# Side-chain replacements in a minibinder against prophage pi2 protein 38

The target is prophage pi2 protein 38 from Clostridia, possibly a single domain of it.

Target sequence: MTQPEFYNLIQSAGYPVVYHSFKASEEDPTKPPYIIYLITGSNNIGADNKVKVKINKYRVELYTSKKDLEAEQSLENVFDNASIFYDKVEVYIDTESMLQIIYEVEI

Starting design: GIPKGLTKKQYNEAYKEASKYISKEQFDKLMEKMKEDITADDVQKMAESVAGDEEAAEEILNILMYIYSLIKFRLANQ

Predicted structure:
């Protein structure tokens, strides 16, 4: 799935979305919930000596001010409805007093 | 000028990364397009229009998607 396609997909969760490949959004004044995503790599499935399928690795980070099941469910529904497998890890960010939910997705 | 929703610092940082692949004139033209009501698919086409190869196109796309998503992000919060 191309980055523009993936951006449009996760945008449908209903929260602000930013792509970030070289700096965290700490300069951004937006209050949670919001989503940051980046491409962390790609896997190529080739046939006949050329790449036929390009699978991108996305890291999707949902930020909330505290545990927010509605925000998590909204984003997870987007993945589920698109039949996207994801790994999920939860991290608390002491310096920002925020919760970070990390989804690892390959598509 | 600098598109609404993008700080001068963010603009300069994006240009620093983009200058590895494109001229200032090309970057300025892309930034003028960012002021229009464009889609994420338009950003893909913009990156392809200035890139000399596929690797450059991917890197330019990342820079442009950063800018595009920031603009949309800031406008949504008004």
């Amino acid at each position: 799935m191309t980055q523009p396609e993936f951006y449009n997909l996760i945008q449908s969760a209903g929260y602000p979305v930013v792509y970030h490949s070289f700096k965290a959004s700490e300069e951004d004044p937006t209050k949670p919930p919001y989503i940051i995503y980046l491409i962390t790599g790609s896997n190529n499935i080739g046939a006949d000596n050329k790449v036929k399928v390009k699978i991108n690795k996305y890291r999707v980070e949902l930020y909330t001010s505290k545990k927010d099941l509605e925000a998590e469910q909204s984003l997870e529904n987007v993945f589920d409805n698109a039949s996207i497998f994801y790994d999920k890890v939860e991290v608390y960010i002491d310096t920002e007093s925020m919760l970070q939910i990390i989804y690892e997705v390959e598509i | 000028g600098i598109p609404k929703g993008l700080t001068k610092k963010q603009y300069n940082e994006a240009y620093k990364e983009a200058s590895k692949y494109i001229s200032k004139e090309q970057f300025d033209k892309l930034m003028e397009k960012m002021k229009e009501d464009i889609t994420a698919d338009d950003v893909q086409k913009m990156a392809e229009s200035v890139a000399g190869d596929e690797e450059a196109a991917e890197e330019i796309l990342n820079i442009l998607m950063y800018i595009y998503s920031l603009i949309k992000f800031r406008l949504a919060n008004q």

Every structure and every change in binding described here comes from computation, not measurement.

The 78-residue binder meets the target mainly through helix 4. Binder M65, Y68 and S69 lie against target Y7, while Y66, L70 and F73 cover a stretch that includes target V18, Y19 and F22. Binder N62 hydrogen-bonds to target Q3 and Y19, and binder E58 and R74 form salt bridges with target K54 and D28, respectively. From helix 3, A40 and Q44 rest on target P4.

Each mutant carries one replacement in the binder and is compared with its parent, the best design up to that point.

## The C-terminal end of helix 4

A76→K puts a long, positive side chain where alanine has no steady contact with the target. Given this replacement, the model expects unaltered binding. The lysine only grazes target Q11 and Y15, and the hydrogen bond from binder N77 to target T30 is lost. The position seems too peripheral to contribute, and A76 is retained.

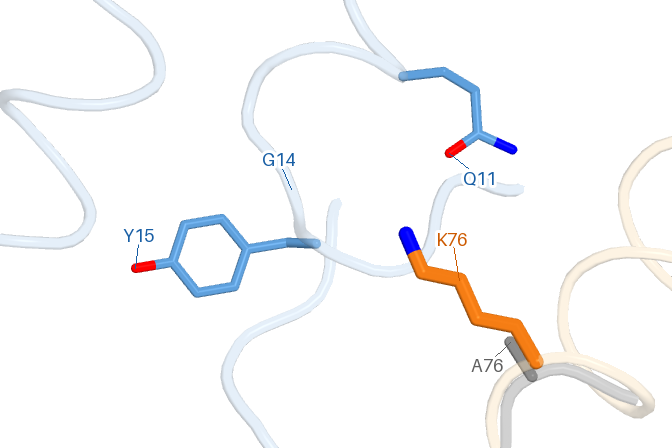
A76→K near target Q11, G14 and Y15, with the old side chain in gray, the new one in orange and target residues in blue. In every panel, a dashed line is a polar contact in that particular model; a bond that most other predictions lack is treated as absent in the text.

K72→E reverses the charge of a residue that just reaches target Y7. In the prediction, this mutant looks like a wash. Glutamate touches Y7 just as lightly, and neither residue forms a salt bridge with the target, which may explain the indifference to charge. Binder F73 loses contact with target Y34 and N77 loses its bond to target T30, at no evident net cost. K72 stays.

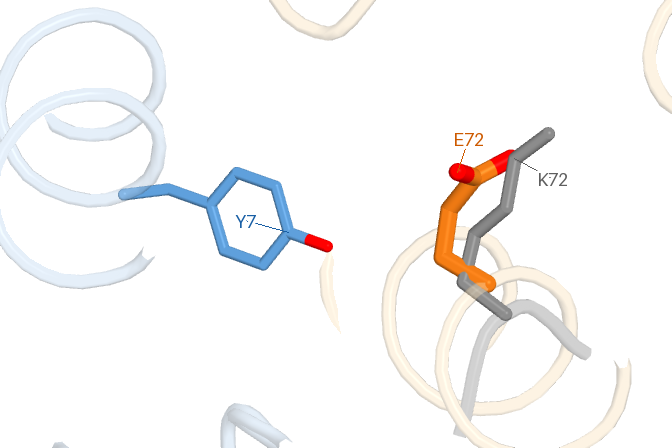
K72→E beside target Y7.

F73→A removes an aromatic ring that lies against target P16, V18, T30 and Y34. The mutant is predicted to bind more strongly than its parent. Alanine only brushes target P16, V17, V18 and T30, but binder L70 and R74 now reach target P29, and R74 hydrogen-bonds to its backbone. Despite its contacts, the ring may have been keeping the helix from settling against this loop. F73→A is carried forward.

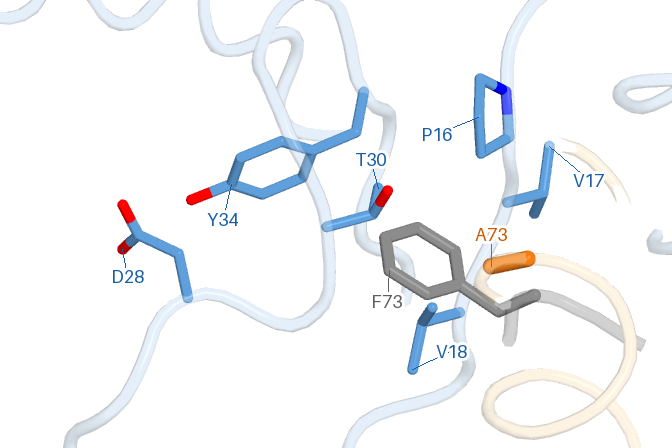
F73→A among target P16, V17, V18, D28, T30 and Y34.

N77→G deletes a side chain that hydrogen-bonds to target T30. The replacement leaves the modelled stability of the complex about the same. Glycine keeps only a faint contact with T30. A hydrogen bond so near the chain end is probably exposed to water and worth little. The parent keeps N77.

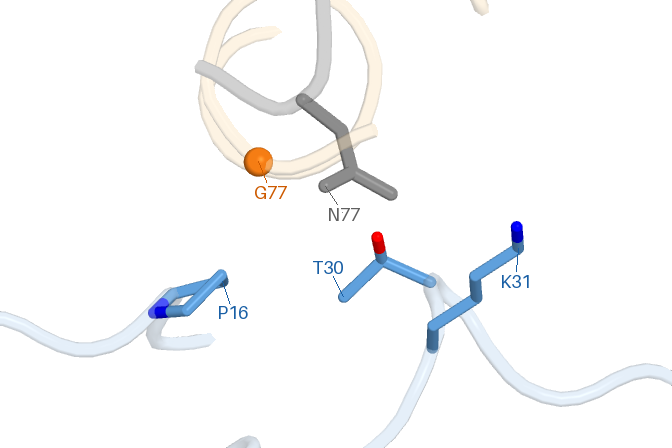
N77→G near target P16, T30 and K31.

## Helix 1 and the target loop at F22 and K23

A14→D adds a negative charge to a position in slight contact with target F22. With aspartate here, the model expects improved binding. D14 packs against F22 and forms a salt bridge with target K23, as binder E13 now does too. Binder Y66 gains contact with target S21 and a hydrogen bond to target E26 while leaving target A24. Binder L61 and R74 stop packing on target P4 and P29, respectively. Charge pairing with K23 likely anchors helix 1 to the loop, and A14→D joins F73→A in the parent.

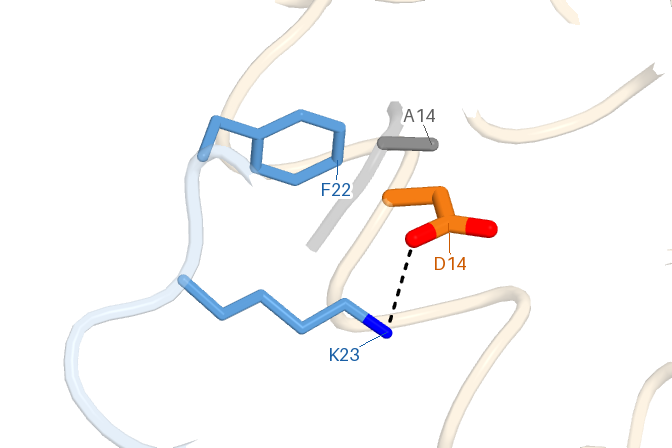
A14→D next to target F22 and K23.

## Positions 76 and 69 of helix 4

A76→K is tested on this newer parent, where the alanine still lacks a steady target contact. The mutant looks no better and no worse in the model. Lysine skims target Q11, G14, Y15 and P16 without a firm interaction, again suggesting a position at the rim. It is not adopted.

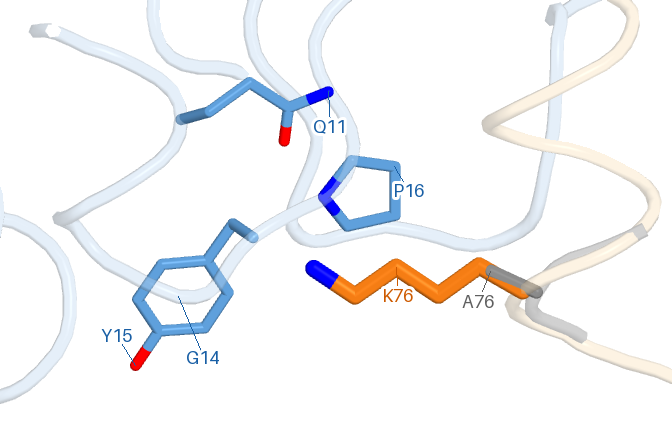
A76→K near target Q11, G14, Y15 and P16.

S69→Y enlarges a residue that sits against target Y7 and V18 and hydrogen-bonds to the backbone of target Y19. The tyrosine mutant is predicted to be a far weaker binder than the parent. The model cannot place it on the target with confidence, so no new contacts can be assigned. A site that holds serine this closely probably has no room for a ring. S69 is retained.

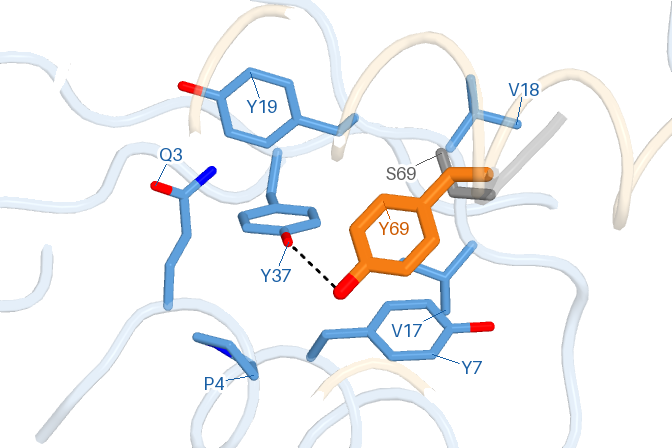
S69→Y with target Q3, P4, Y7, V17, V18, Y19 and Y37.

## The target-facing side of helix 1

E17→Y places an aromatic side chain where glutamate lies against target F22. The computed stability of the complex is essentially unchanged. Tyrosine contacts both F22 and target K23, but the added surface brings no apparent gain, perhaps because glutamate's carbon chain already covers the useful part of F22. E17 stays.

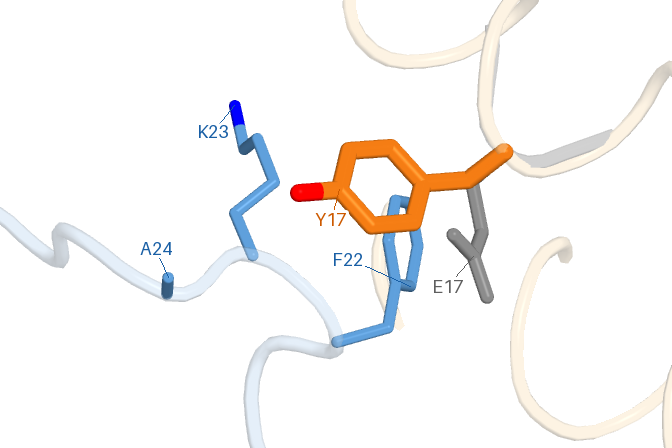
E17→Y beside target F22, K23 and A24.

E13→D shortens an acidic residue that is salt-bridged to target K23. Given the shorter side chain, the model expects much the same binding. Aspartate loses the bridge and only grazes target F22 and K23. A nearby negative charge may be enough while binder D14 holds the lysine. E13 is kept.

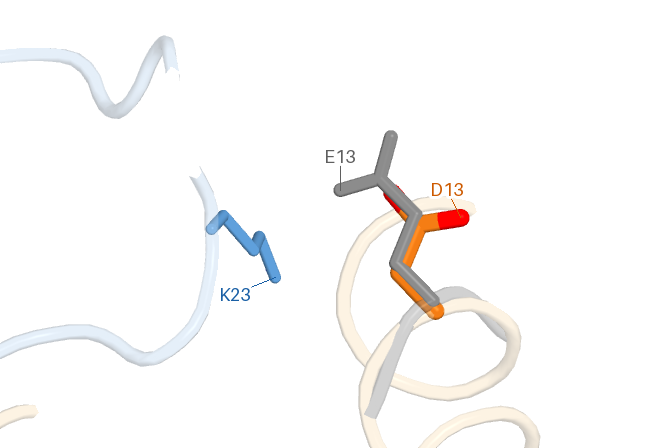
E13→D near target K23.

Q10→D exchanges a neutral amide, in marginal contact with target K23, for a carboxylate. This mutant looks like an improvement in the prediction. D10 forms a salt bridge with K23, and binder E13 now packs against that lysine as well as pairing with it. Positions 10, 13 and 14 share a face of the helix, so their acids can plausibly surround the lysine's positive charge. Q10→D is carried forward with A14→D and F73→A.

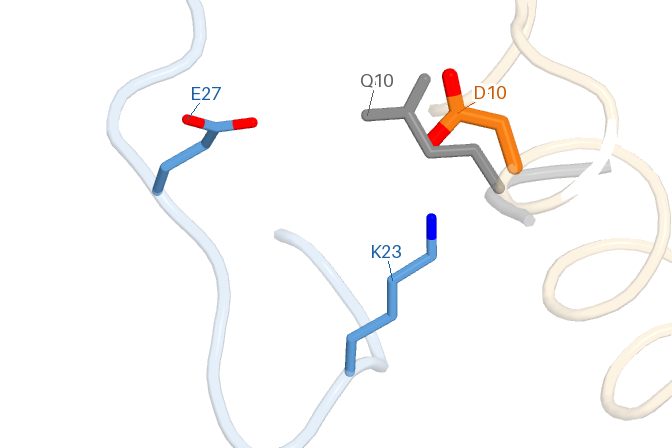
Q10→D with target K23 and E27.

D14→E keeps the charge but adds a methylene to the residue that contacts target F22 and pairs with target K23. Predicted binding is much weaker than the parent's. Glutamate scarcely reaches K23, and binder D10 and E13 lose their salt bridges to it as well. New packing of binder L61 and M65 on target P4 does not compensate. The longer side chain appears to disrupt the whole acidic cluster, so charge alone is insufficient. The mutant is set aside.

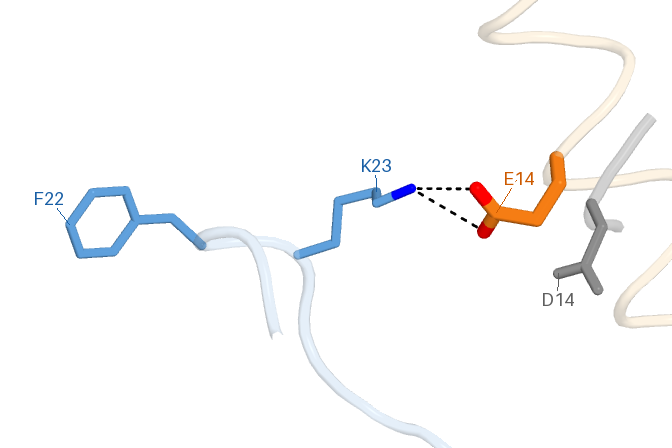
D14→E next to target F22 and K23.

D14→A trims the same aspartate, with its F22 contact and K23 salt bridge, back to the starting residue. The replacement is predicted to destabilize the complex, though less than glutamate does. Alanine still packs against target F22, and the neighboring bridges survive. It seems to fit the space while lacking the charge, so the cost likely reflects the missing salt bridge. D14 stays.

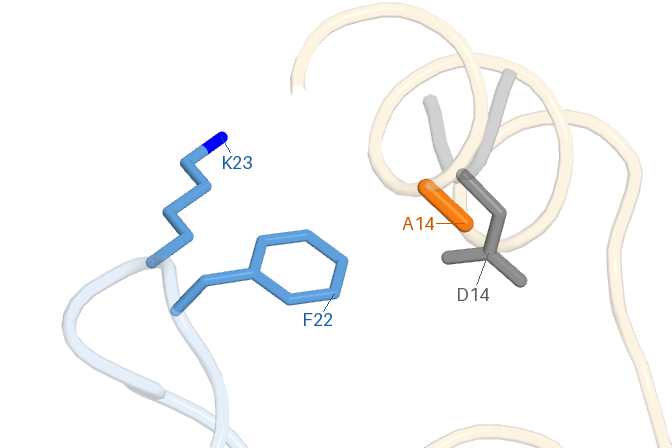
D14→A next to target F22 and K23.

D14→I offers a branched hydrophobic side chain in place of the aspartate lying against target F22 and K23. Here the model expects greatly diminished binding. Isoleucine makes no steady target contact, and binder D10 and E13 again lose hold of K23. Binder Y21, L61 and A73 gain contacts with target F22, P4 and T30, respectively, suggesting a shifted pose. Taken together, the variants imply that position 14 needs to be short first and acidic second. D14 is retained.

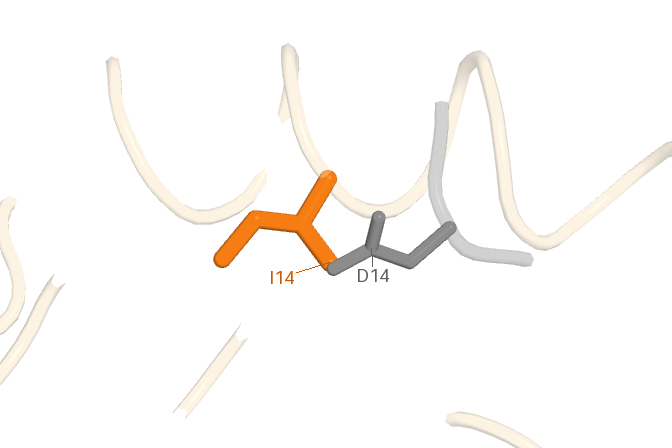
D14→I, with the old binder laid onto the new pose and no target residue close enough to be drawn.

## Helix 4 at target Y7

Y68→E substitutes a carboxylate for the ring that packs against target Y7. In the model, this mutant looks like a large step backward. Glutamate has no lasting contact with the target. The pairing of the two tyrosines probably buries surface that a flexible, charged side chain cannot cover. Y68 remains in the parent.

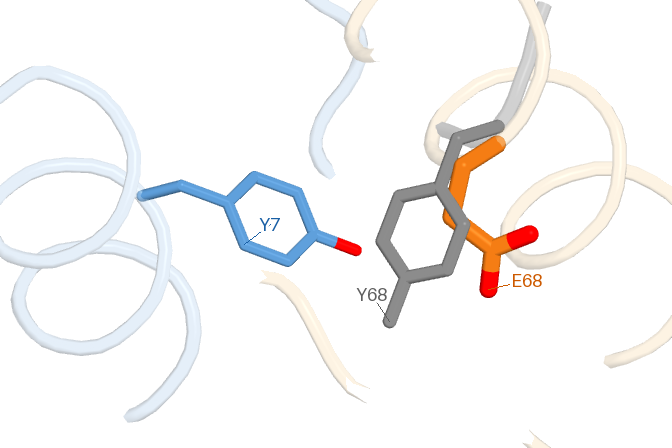
Y68→E beside target Y7.

S69→D introduces a charge at the serine that touches target Y7 and V18 and bonds to the backbone of target Y19. The mutant is predicted to bind far more weakly than the parent, and its position on the target is too uncertain to describe. Aspartate is larger than serine, is costly to bury and cannot donate a side-chain hydrogen bond when ionized. Together with the tyrosine result, this suggests a tight site suited to a small, neutral residue. S69 is kept.

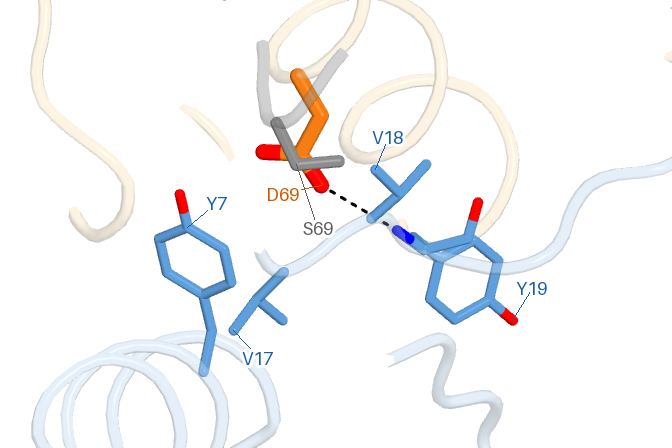
S69→D with target Y7, V17, V18 and Y19.

## Around target K23, P29 and K54

E13→W puts a bulky indole in place of the glutamate that packs against target K23 and forms a salt bridge with it. The modelled complex is less stable. Tryptophan lies against target F22 and K23 but cannot pair charges with the lysine. Since aspartate was tolerated here in an earlier parent without a direct bridge, the likelier cause is the lost negative charge or the added bulk. E13 stays.

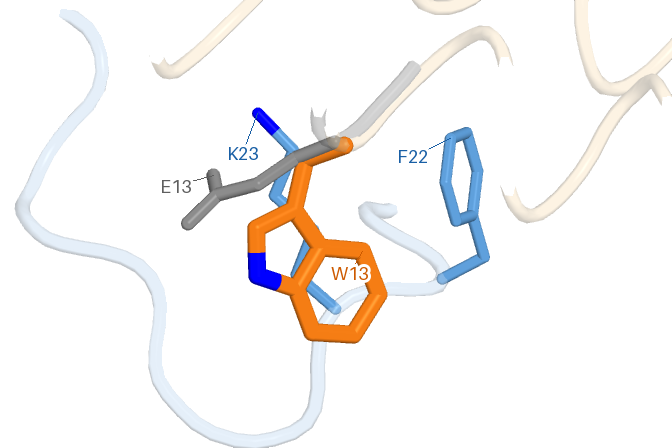
E13→W against target F22 and K23.

L70→Q makes a polar residue of the leucine resting on target V18 and P29. Given glutamine, the model expects binding to hold about level. Q70 gives up that packing and hydrogen-bonds to target E26, while binder M65 loses contact with target Y19. The new bond may offset these losses. L70 is retained.

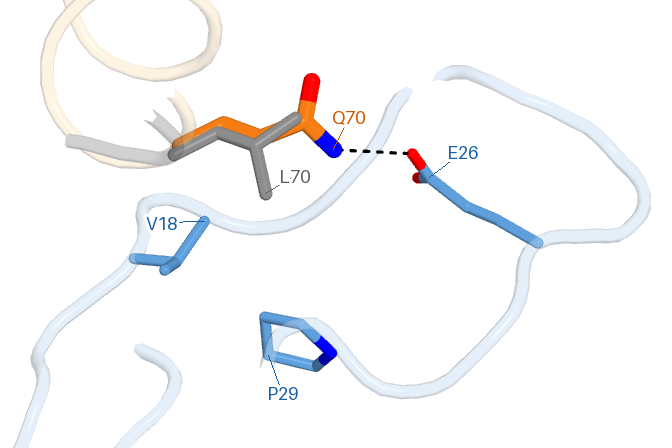
L70→Q near target V18, E26 and P29.

E54→V removes the charge from a binder glutamate that only just touches target K54. The valine mutant is predicted to bind more weakly than the parent. It has no steady target contact, and so small a change in contacts does not explain the result. Lost long-range attraction to the lysine, or valine's poor helix propensity, could contribute. E54 is kept.

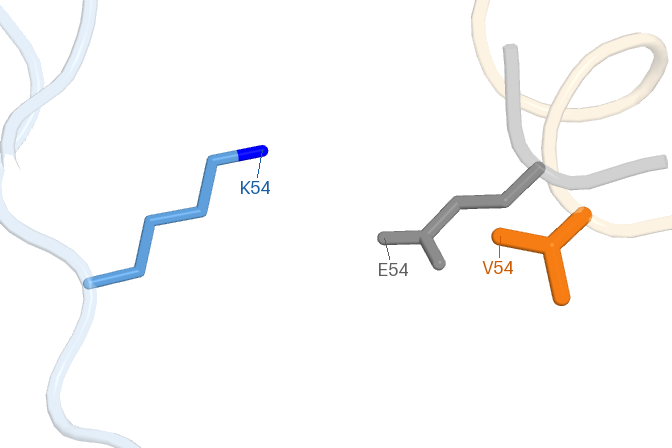
Binder E54→V near target K54.

## The resulting design

The best design carries Q10→D, A14→D and F73→A. It is predicted to bind far better than the starting design, and its interface is modelled with confidence.

Final design: GIPKGLTKKDYNEDYKEASKYISKEQFDKLMEKMKEDITADDVQKMAESVAGDEEAAEEILNILMYIYSLIKARLANQ

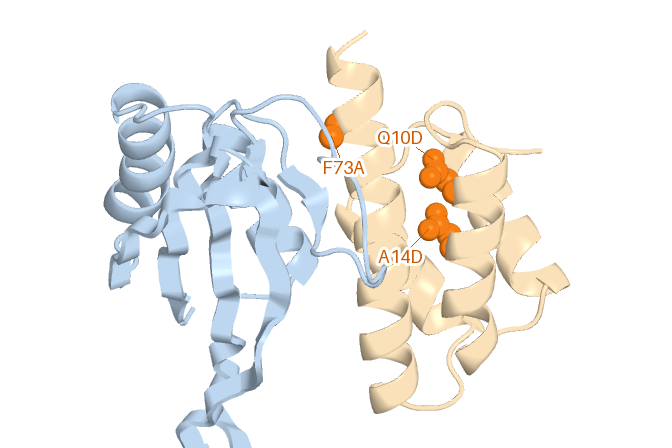
The whole final complex, with the target in pale blue, the binder in pale orange and side chains that differ from the start as orange spheres.

## What the target asks of a binder

On helix 4, the predictions favor a small, neutral serine at position 69, bonded to the backbone of target Y19, and a tyrosine at 68 against target Y7. They prefer alanine to phenylalanine at 73 and an acid to valine at 54. Binder E58, N62, M65 and Y66 also contact the target in the final model, but they were never replaced, so their importance is untested.

On helix 1, the predictions favor an acidic cluster around target K23, with aspartate at 10, specifically aspartate at 14, and an acid at 13, where either length was tolerated. Binder positions 17, 70, 72, 76 and 77 accept the replacements tried with little predicted effect.

The changes to avoid, according to the model, are bulk or negative charge at 69, an acid in place of the ring at 68, a longer or hydrophobic side chain at 14, and tryptophan at 13.